# A minibinder against an HPt domain

The target is an HPt domain-containing protein from Planctomycetaceae: MISTQNLEPVRSEYADDEDFAELLEMFAEEIPDRRQRLEAAFADQNIEEVKTLAHQLKGAGGGYGYPDLTVVAARLESACKELDSAAMQTHYEALHAYLARITH

The starting design is a 90-residue minibinder: SRRRRKEAAIAKVLELLARLIEKLKANEMIVNFLERIYESLENGKISPELALKVLRNFFRFYREDDEYDPEVEEIFREIFRILEEAIRNQ

The two are predicted to dock like this:
Amino acid sequence: MISTQNLEPVRSEYADDEDFAELLEMFAEEIPDRRQRLEAAFADQNIEEVKTLAHQLKGAGGGYGYPDLTVVAARLESACKELDSAAMQTHYEALHAYLARITH
Amino acid sequence: SRRRRKEAAIAKVLELLARLIEKLKANEMIVNFLERIYESLENGKISPELALKVLRNFFRFYREDDEYDPEVEEIFREIFRILEEAIRNQ
């Protein structure tokens, strides 16, 4: 399914640091698997797994220079901790769409 | 010599990164990130200056985390101190 949201790739804060390019590429290569696992966990209503995946992406956002990833992932994690179904749906959709924009 | 002091500083940072990896091993993506920094610094693919920049930025986010551990903070701060000193002595 093609989202009607912003499809432009997201640039890391380290995108102009040539010596970090390989690490950014390795990170971007992991994202499709993480996105698929998030999608499967959400479809299965596995709130603990959704929370775990969001928590990991929150941390990775800080490391790889994607601060907006950290923000969106933190919102989903918090919604899971609160068991807020409407917030979980909203922030899952935002995170799922955001991850598609991290490309290699 | 400057070269030996730089090599000793990097070796110390690598030791501390290994301790971070062990303490944070429950978070797969953070471990992968730290392992990649470890390997890149060990192999000279990133400079102490870039390593400091990246690790400090990561620490800003880590410090706000619910699962914050003051022992982990102490290790990060020692890494920063060593890298800062190595950069100043170049």

The site is mostly helical. The target's Gly59, Ala60, Gly62 and Gly63 form a low patch beside a hydrophobic stretch including Phe20, Leu23, Phe27 and Tyr64, with charged residues around the edge. The binder covers it with helices 2 and 3 and nearby loops. All structures and effects on binding described here come from computation, not experiment.

## Helix 2 and the binder's periphery

The first design changes two loop residues, Asn27 to Thr and Asp66 to Phe, and predicted binding is much weaker. Asn27 rests on the target's Gln56, and Asp66 pairs with its Lys81. Phenylalanine cannot form that salt bridge, a possible cause, but the variant's placement is too uncertain to show new contacts.

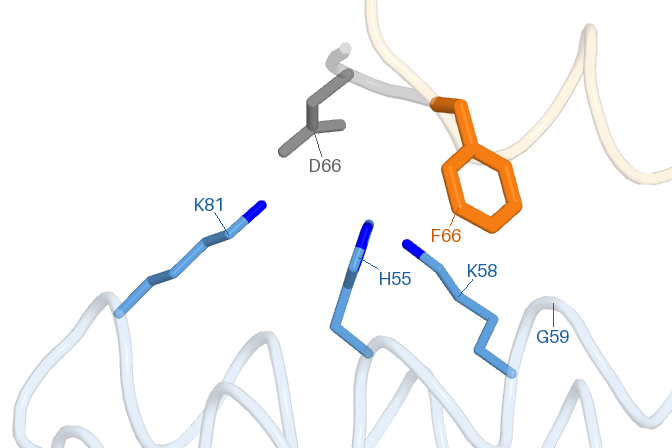
Asp66 to Phe, overlaid on the earlier pose, with the old side chain gray, the new one orange, and target residues including Lys58 and Lys81 blue. Throughout, dashed lines are the polar contacts of just the one model drawn; the discussion ignores those that don't recur across predictions.

Ala26 to Met in a loop, with Phe33 to Lys in helix 2, sharply decreases predicted affinity. Ala26 only grazes the target's Gln56, whereas Phe33 lies on its Gly63 and Tyr64. No reliable pose emerges, but burying a charge in place of that ring is probably costly.

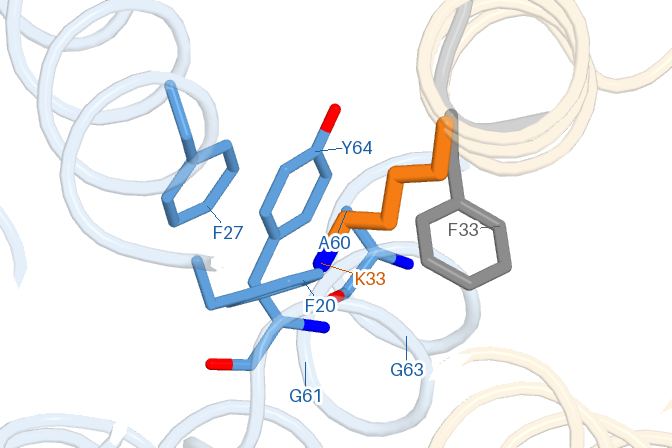
Phe33 to Lys, overlaid on the earlier pose, near the target's Gly63 and Tyr64.

Arg3 to Glu in helix 1, with Val31 to Ala in helix 2, is computed to be favorable, making this the best design so far. Neither position steadily touches the target before or after, and binder Asn57 loses a hydrogen bond to the target's Glu13. The contacts do not explain the gain.

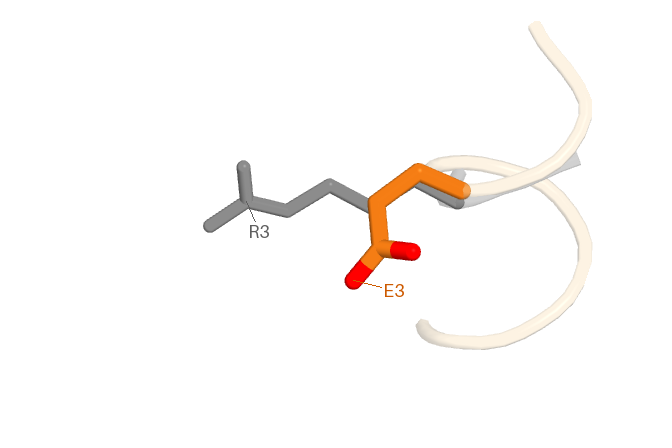
Arg3 to Glu, with no target residue near enough to draw.

With Glu28 to Phe in helix 2 and Glu67 to Gln in a loop, predicted binding is far weaker. Gln67 keeps the hydrogen bond to the target's His55 and packs against it, but Phe28 gives up a salt bridge to the target's Arg34 for a glancing contact. Binder Arg36 and Lys53 also lose their salt bridges, suggesting a wider disturbance.

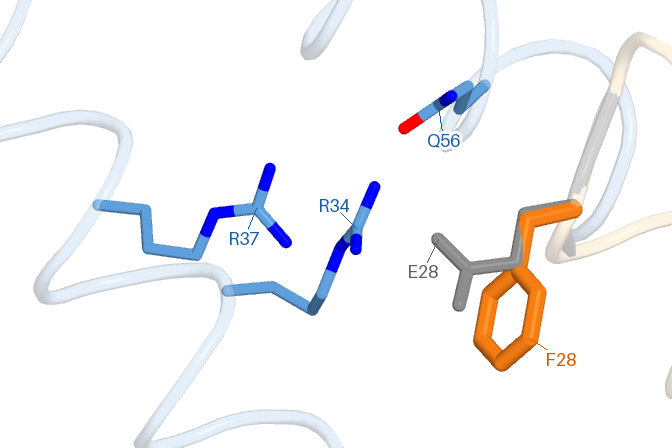
Glu28 to Phe beside the target's Arg34, Arg37 and Gln56.

## The glycine patch and its surroundings

Phe58 to Tyr and Phe61 to Tyr, both in helix 3, increase predicted affinity, and both are carried forward. Phe58 touches the target's Gly63; Tyr58 also covers Gly59 and Gly62. Tyr61 stays on the target's Gly62 and Thr70 but leaves Pro67. Glycines expose backbone that a flat ring can lie on, so broader coverage may help. Elsewhere, binder Glu28 gains a salt bridge to the target's Arg37, while binder Asp65 loses one to Lys58.

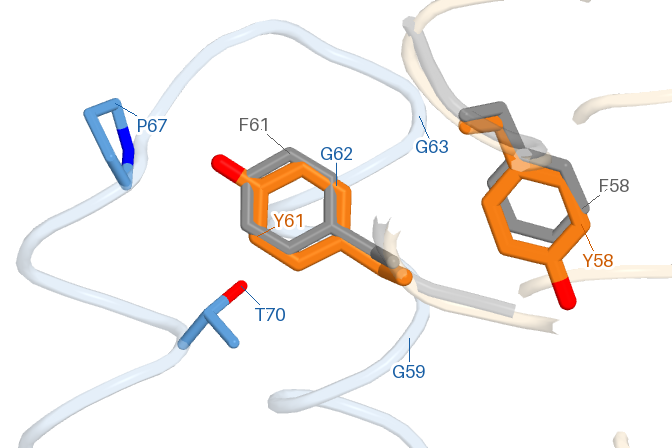
Phe58 to Tyr and Phe61 to Tyr by the target's Gly59, Gly62, Gly63, Pro67 and Thr70.

Against this new best design so far, Glu28 to Met with Phe33 to Pro is computed to be strongly unfavorable. The model cannot place the binder with confidence. Both mutations lie in helix 2: methionine lacks the charge that pairs with the target's Arg34 and Arg37, while proline removes the ring from its Gly63 and Tyr64 and may distort the helix.

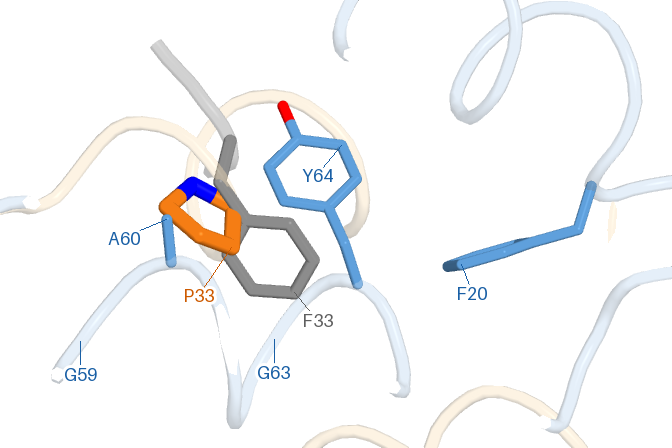
Phe33 to Pro near the target's Gly63 and Tyr64.

Predicted affinity falls steeply with Arg36 to Ile in helix 2 and Tyr58 to Thr in helix 3. Arg36 packs against the target's Leu23 and Met26, pairs with Glu30 and hydrogen-bonds to Tyr64. Isoleucine cannot do that polar work, and threonine is probably too small to cover the glycines. The new pose is uncertain.

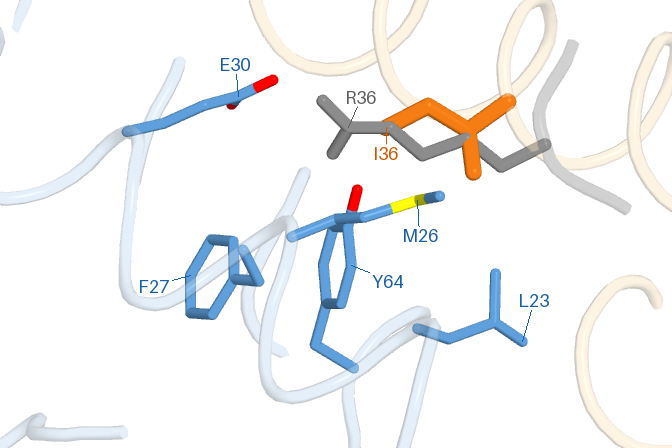
Arg36 to Ile near the target's Leu23, Met26, Glu30 and Tyr64.

Ala26 to Val and Glu28 to Tyr, around the start of helix 2, leave predicted binding much weaker. Valine, like alanine, only brushes the target's Gln56. Tyr28 forfeits the salt bridges to the target's arginines, and binder Arg36 loses its polar contacts. An aromatic ring seems a poor substitute for the acid here.

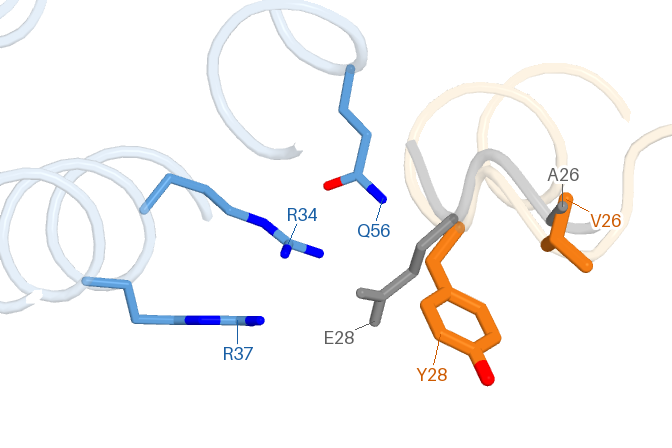
Glu28 to Tyr and Ala26 to Val beside the target's Arg34, Arg37 and Gln56.

Combining Asn27 to Leu in a loop with Asn57 to Ile in helix 3 greatly decreases predicted affinity. Asn27 packs against the target's Gln56, and Asn57 hydrogen-bonds to its Tyr14. Hydrophobic replacements might leave these polar groups without partners, though there is no dependable pose to check.

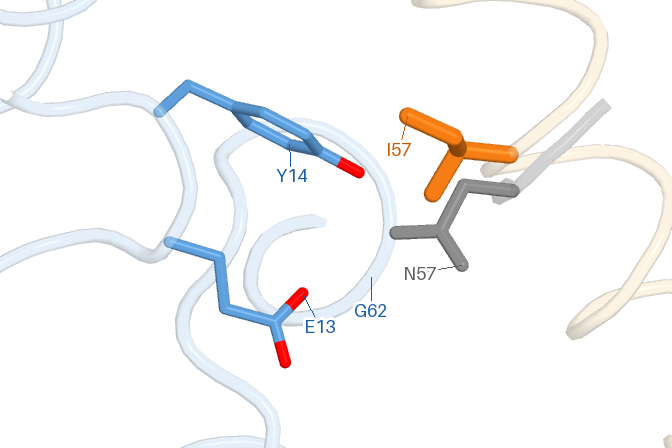
Asn57 to Ile near the target's Glu13, Tyr14 and Gly62.

Ile37 to Val in helix 2, with Tyr58 to Phe in helix 3, is computed to be highly unfavorable. The shorter valine scarcely reaches the target's Leu23, and Phe58 retains only Gly63 of the glycine patch. Tyrosine's extra reach may matter, but the two mutations are not tested separately.

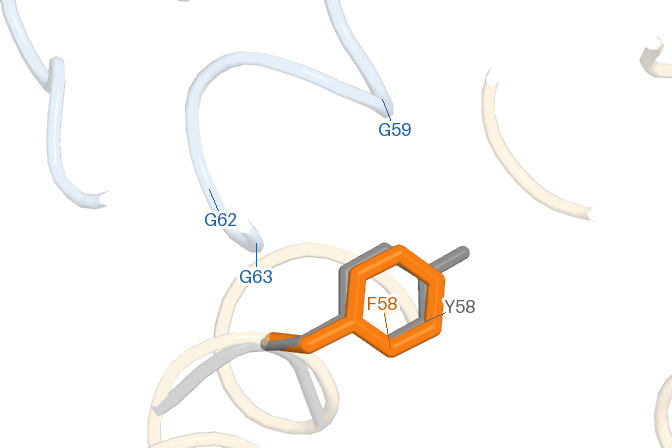
Tyr58 to Phe over the target's Gly59, Gly62 and Gly63.

## Hydrophobic contacts and neighboring salt bridges

Predicted binding is far weaker after Leu50 to Gln and Val54 to Asn in helix 3. Leu50 lies against the target's Asp17, Asp19 and Phe20; glutamine offers just a hydrogen bond to Asp19. Val54 touches the target's Tyr14 and Phe20, while asparagine meets Phe20 and Leu23. Amides probably suit these nonpolar surfaces poorly, and binder Arg36 again loses its polar contacts.

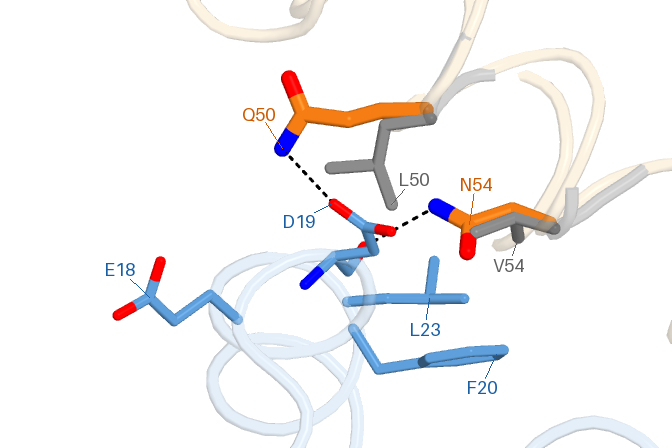
Val54 to Asn and Leu50 to Gln near the target's Asp19, Phe20 and Leu23, with the old binder overlaid on the new pose.

Glu28 to Ala in helix 2 and Tyr58 to Ser in helix 3 bring a large decrease in predicted affinity. Alanine drops the salt bridges to the target's Arg34 and Arg37, and serine hardly reaches its Gly62 and Gly63. Either loss could account for the result.

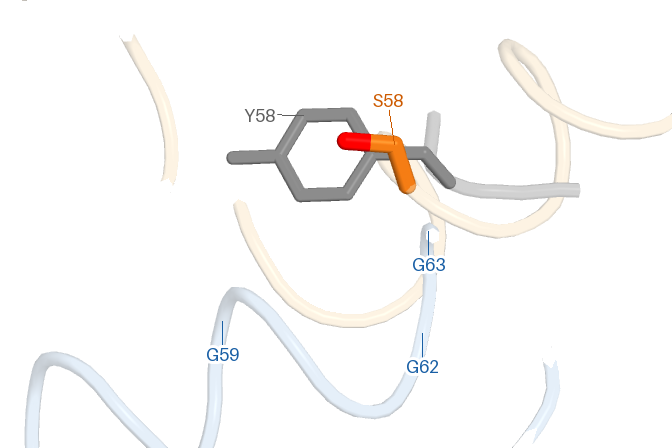
Tyr58 to Ser by the target's Gly59, Gly62 and Gly63.

The design with Glu28 to Trp in helix 2 and Asp66 to Gln in a loop has much weaker predicted binding. Trp28 packs against the target's Glu30 and Arg34, while Gln66 just skims its Lys81. Both positions lose their salt bridges, as does binder Arg36, and the added packing apparently cannot compensate.

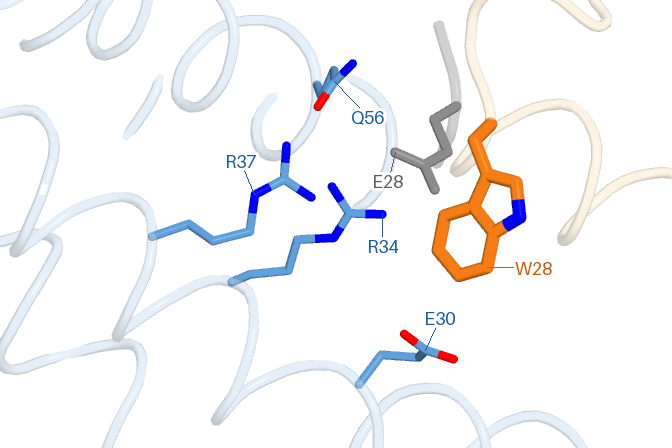
Glu28 to Trp among the target's Glu30, Arg34, Arg37 and Gln56.

Met29 to Gln and Phe33 to Ile, both in helix 2, are together computed to be very unfavorable. Met29 nestles among the target's Phe27, Arg34, Gln56, Leu57 and Ala60. Glutamine would bring an amide into this partly hydrophobic pocket, and isoleucine lacks a flat face for the target's Gly63 and Tyr64. Without a trustworthy pose, both explanations are tentative.

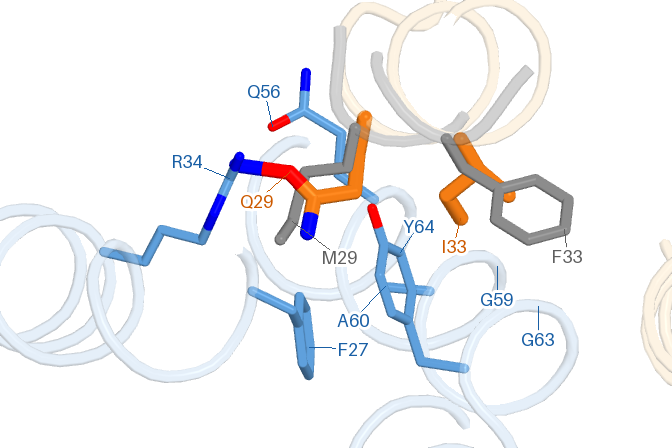
Met29 to Gln and Phe33 to Ile near the target's Phe27, Ala60, Gly63 and Tyr64.

Predicted affinity drops sharply with Glu28 to Ile in helix 2 and Lys53 to Phe in helix 3. Ile28 makes only faint contact with the target's Arg34 and Gln56. Phe53 still packs against the target's Tyr14 but cannot pair with Asp17 as lysine does. Losing complementary charges on both helices is a likely cause.

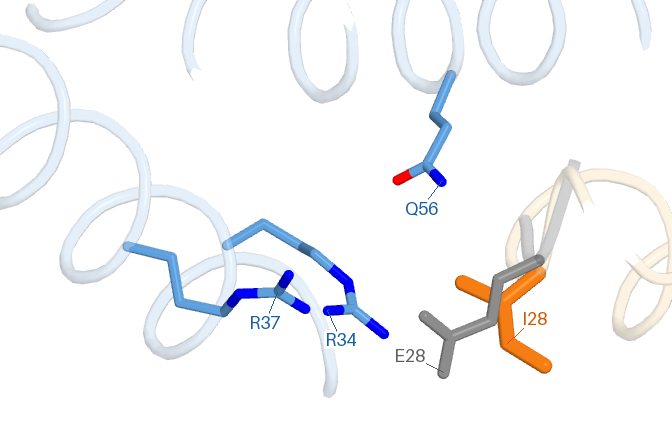
Glu28 to Ile beside the target's Arg34, Arg37 and Gln56.

## Around the target's His55 and Asp19

Ile30 to Val in helix 2, with Glu67 to Asp in a loop, makes predicted binding stronger and gives the new best design so far. Each side chain shortens but keeps its contact: Val30 on the target's Gly59, and Asp67 hydrogen-bonded to its His55. Binder Asp65 regains its salt bridge to the target's Lys58, perhaps reflecting a better fit. Binder Glu28 lets go of the target's Arg37, and binder Ile37 loosens from Leu23, so those contacts appear dispensable.

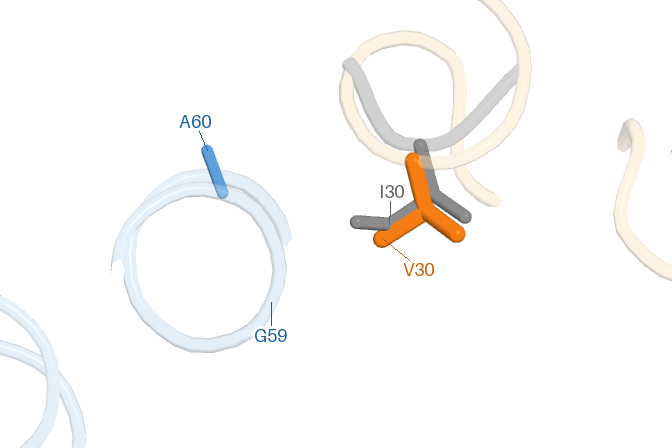
Ile30 to Val next to the target's Gly59 and Ala60.

Leu14 to Val in helix 1 and Ile46 to Leu in a loop leave predicted affinity essentially unchanged, and are not kept. Position 14 has no steady target contact with either residue, and the similarly sized Leu46 rests on the target's Asp19 as isoleucine does.

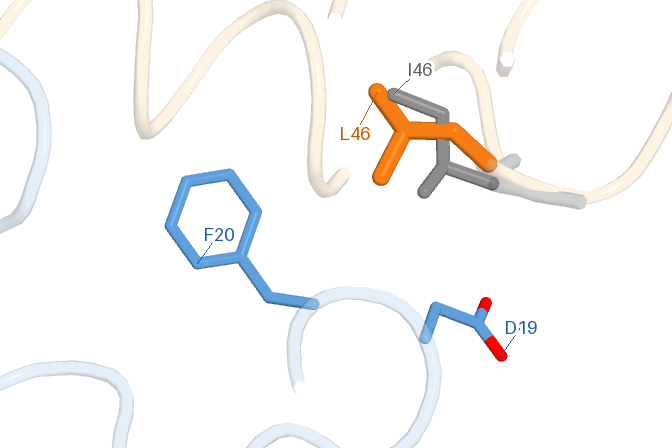
Ile46 to Leu near the target's Asp19 and Phe20.

With Ile37 to Tyr in helix 2 and Leu50 to Lys in helix 3, predicted binding is weaker. Tyr37 packs against the target's Phe20 and Leu23, which isoleucine only grazes. Lys50 keeps leucine's contacts and adds salt bridges to the target's Asp17 and Asp19. However, binder Lys53 loses its hold on Tyr14 and Asp17, so the new lysine may be displacing an existing partner.

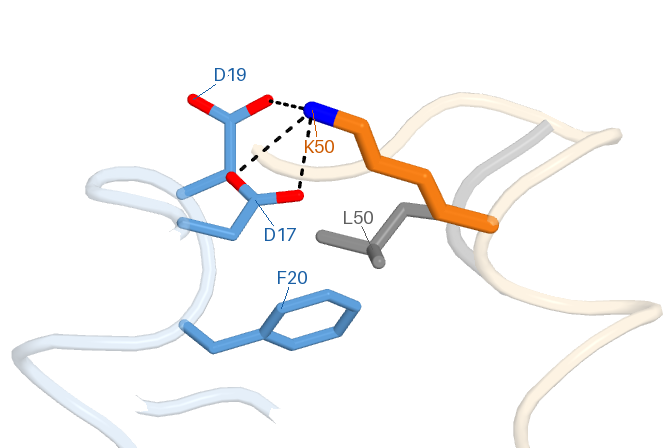
Leu50 to Lys among the target's Asp17, Asp19 and Phe20.

Ile46 to Leu in the loop, now with Glu64 to Lys in helix 3, is computed to be about neutral, and the best design so far stands. Leu46 again preserves the contact with the target's Asp19. Neither residue at binder position 64 steadily touches the target, which may explain why reversing its charge matters little.

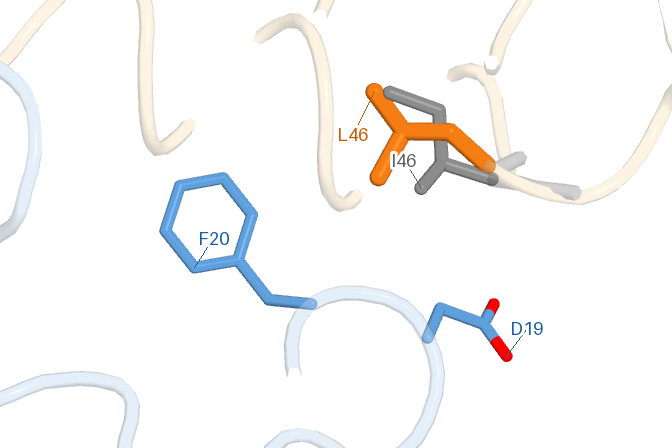
Ile46 to Leu beside the target's Asp19 and Phe20.

## The complete interface

The best design overall carries Arg3 to Glu, Ile30 to Val, Val31 to Ala, Phe58 to Tyr, Phe61 to Tyr and Glu67 to Asp. Its interface is modelled with confidence, and its predicted binding is far stronger than the starting design's.

Its sequence is: SRERRKEAAIAKVLELLARLIEKLKANEMVANFLERIYESLENGKISPELALKVLRNYFRYYREDDDYDPEVEEIFREIFRILEEAIRNQ

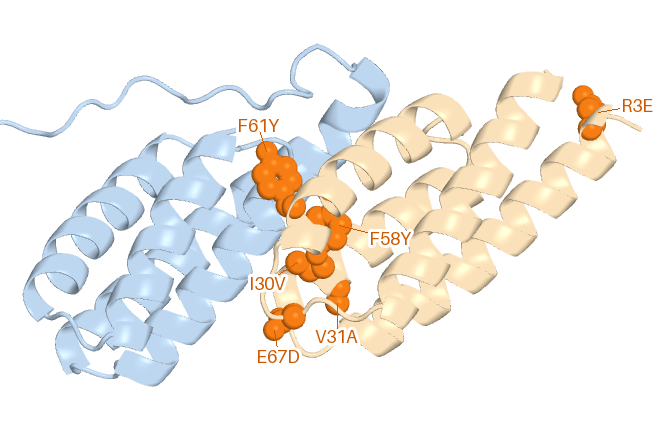
The final complex, with the target pale blue, the binder pale orange and side chains that differ from the start as orange spheres.

Because the mutations come in pairs, preferences at single positions are inferences. The predictions favor flat rings over the target's glycine patch, from binder Phe33, Tyr58 and Tyr61, with a compact Val30 alongside. They favor hydrophobic Met29 in the pocket by the target's Phe27 and Leu57, and Leu50 and Val54 against its Phe20.

Around this core, they favor matched charges: binder Glu28 with target Arg34, binder Arg36 with target Glu30, binder Lys53 with target Asp17, and binder Asp65 and Asp66 with target Lys58 and Lys81. Binder Asn57 and Asp67 supply hydrogen bonds to the target's Tyr14 and His55, and position 46 accepts isoleucine or leucine.

The predictions argue against removing the acid at binder position 28, replacing the rings at 33 and 58 with nonaromatic side chains, putting polar groups into the hydrophobic contacts, or adding a salt bridge at the expense of a neighbor's.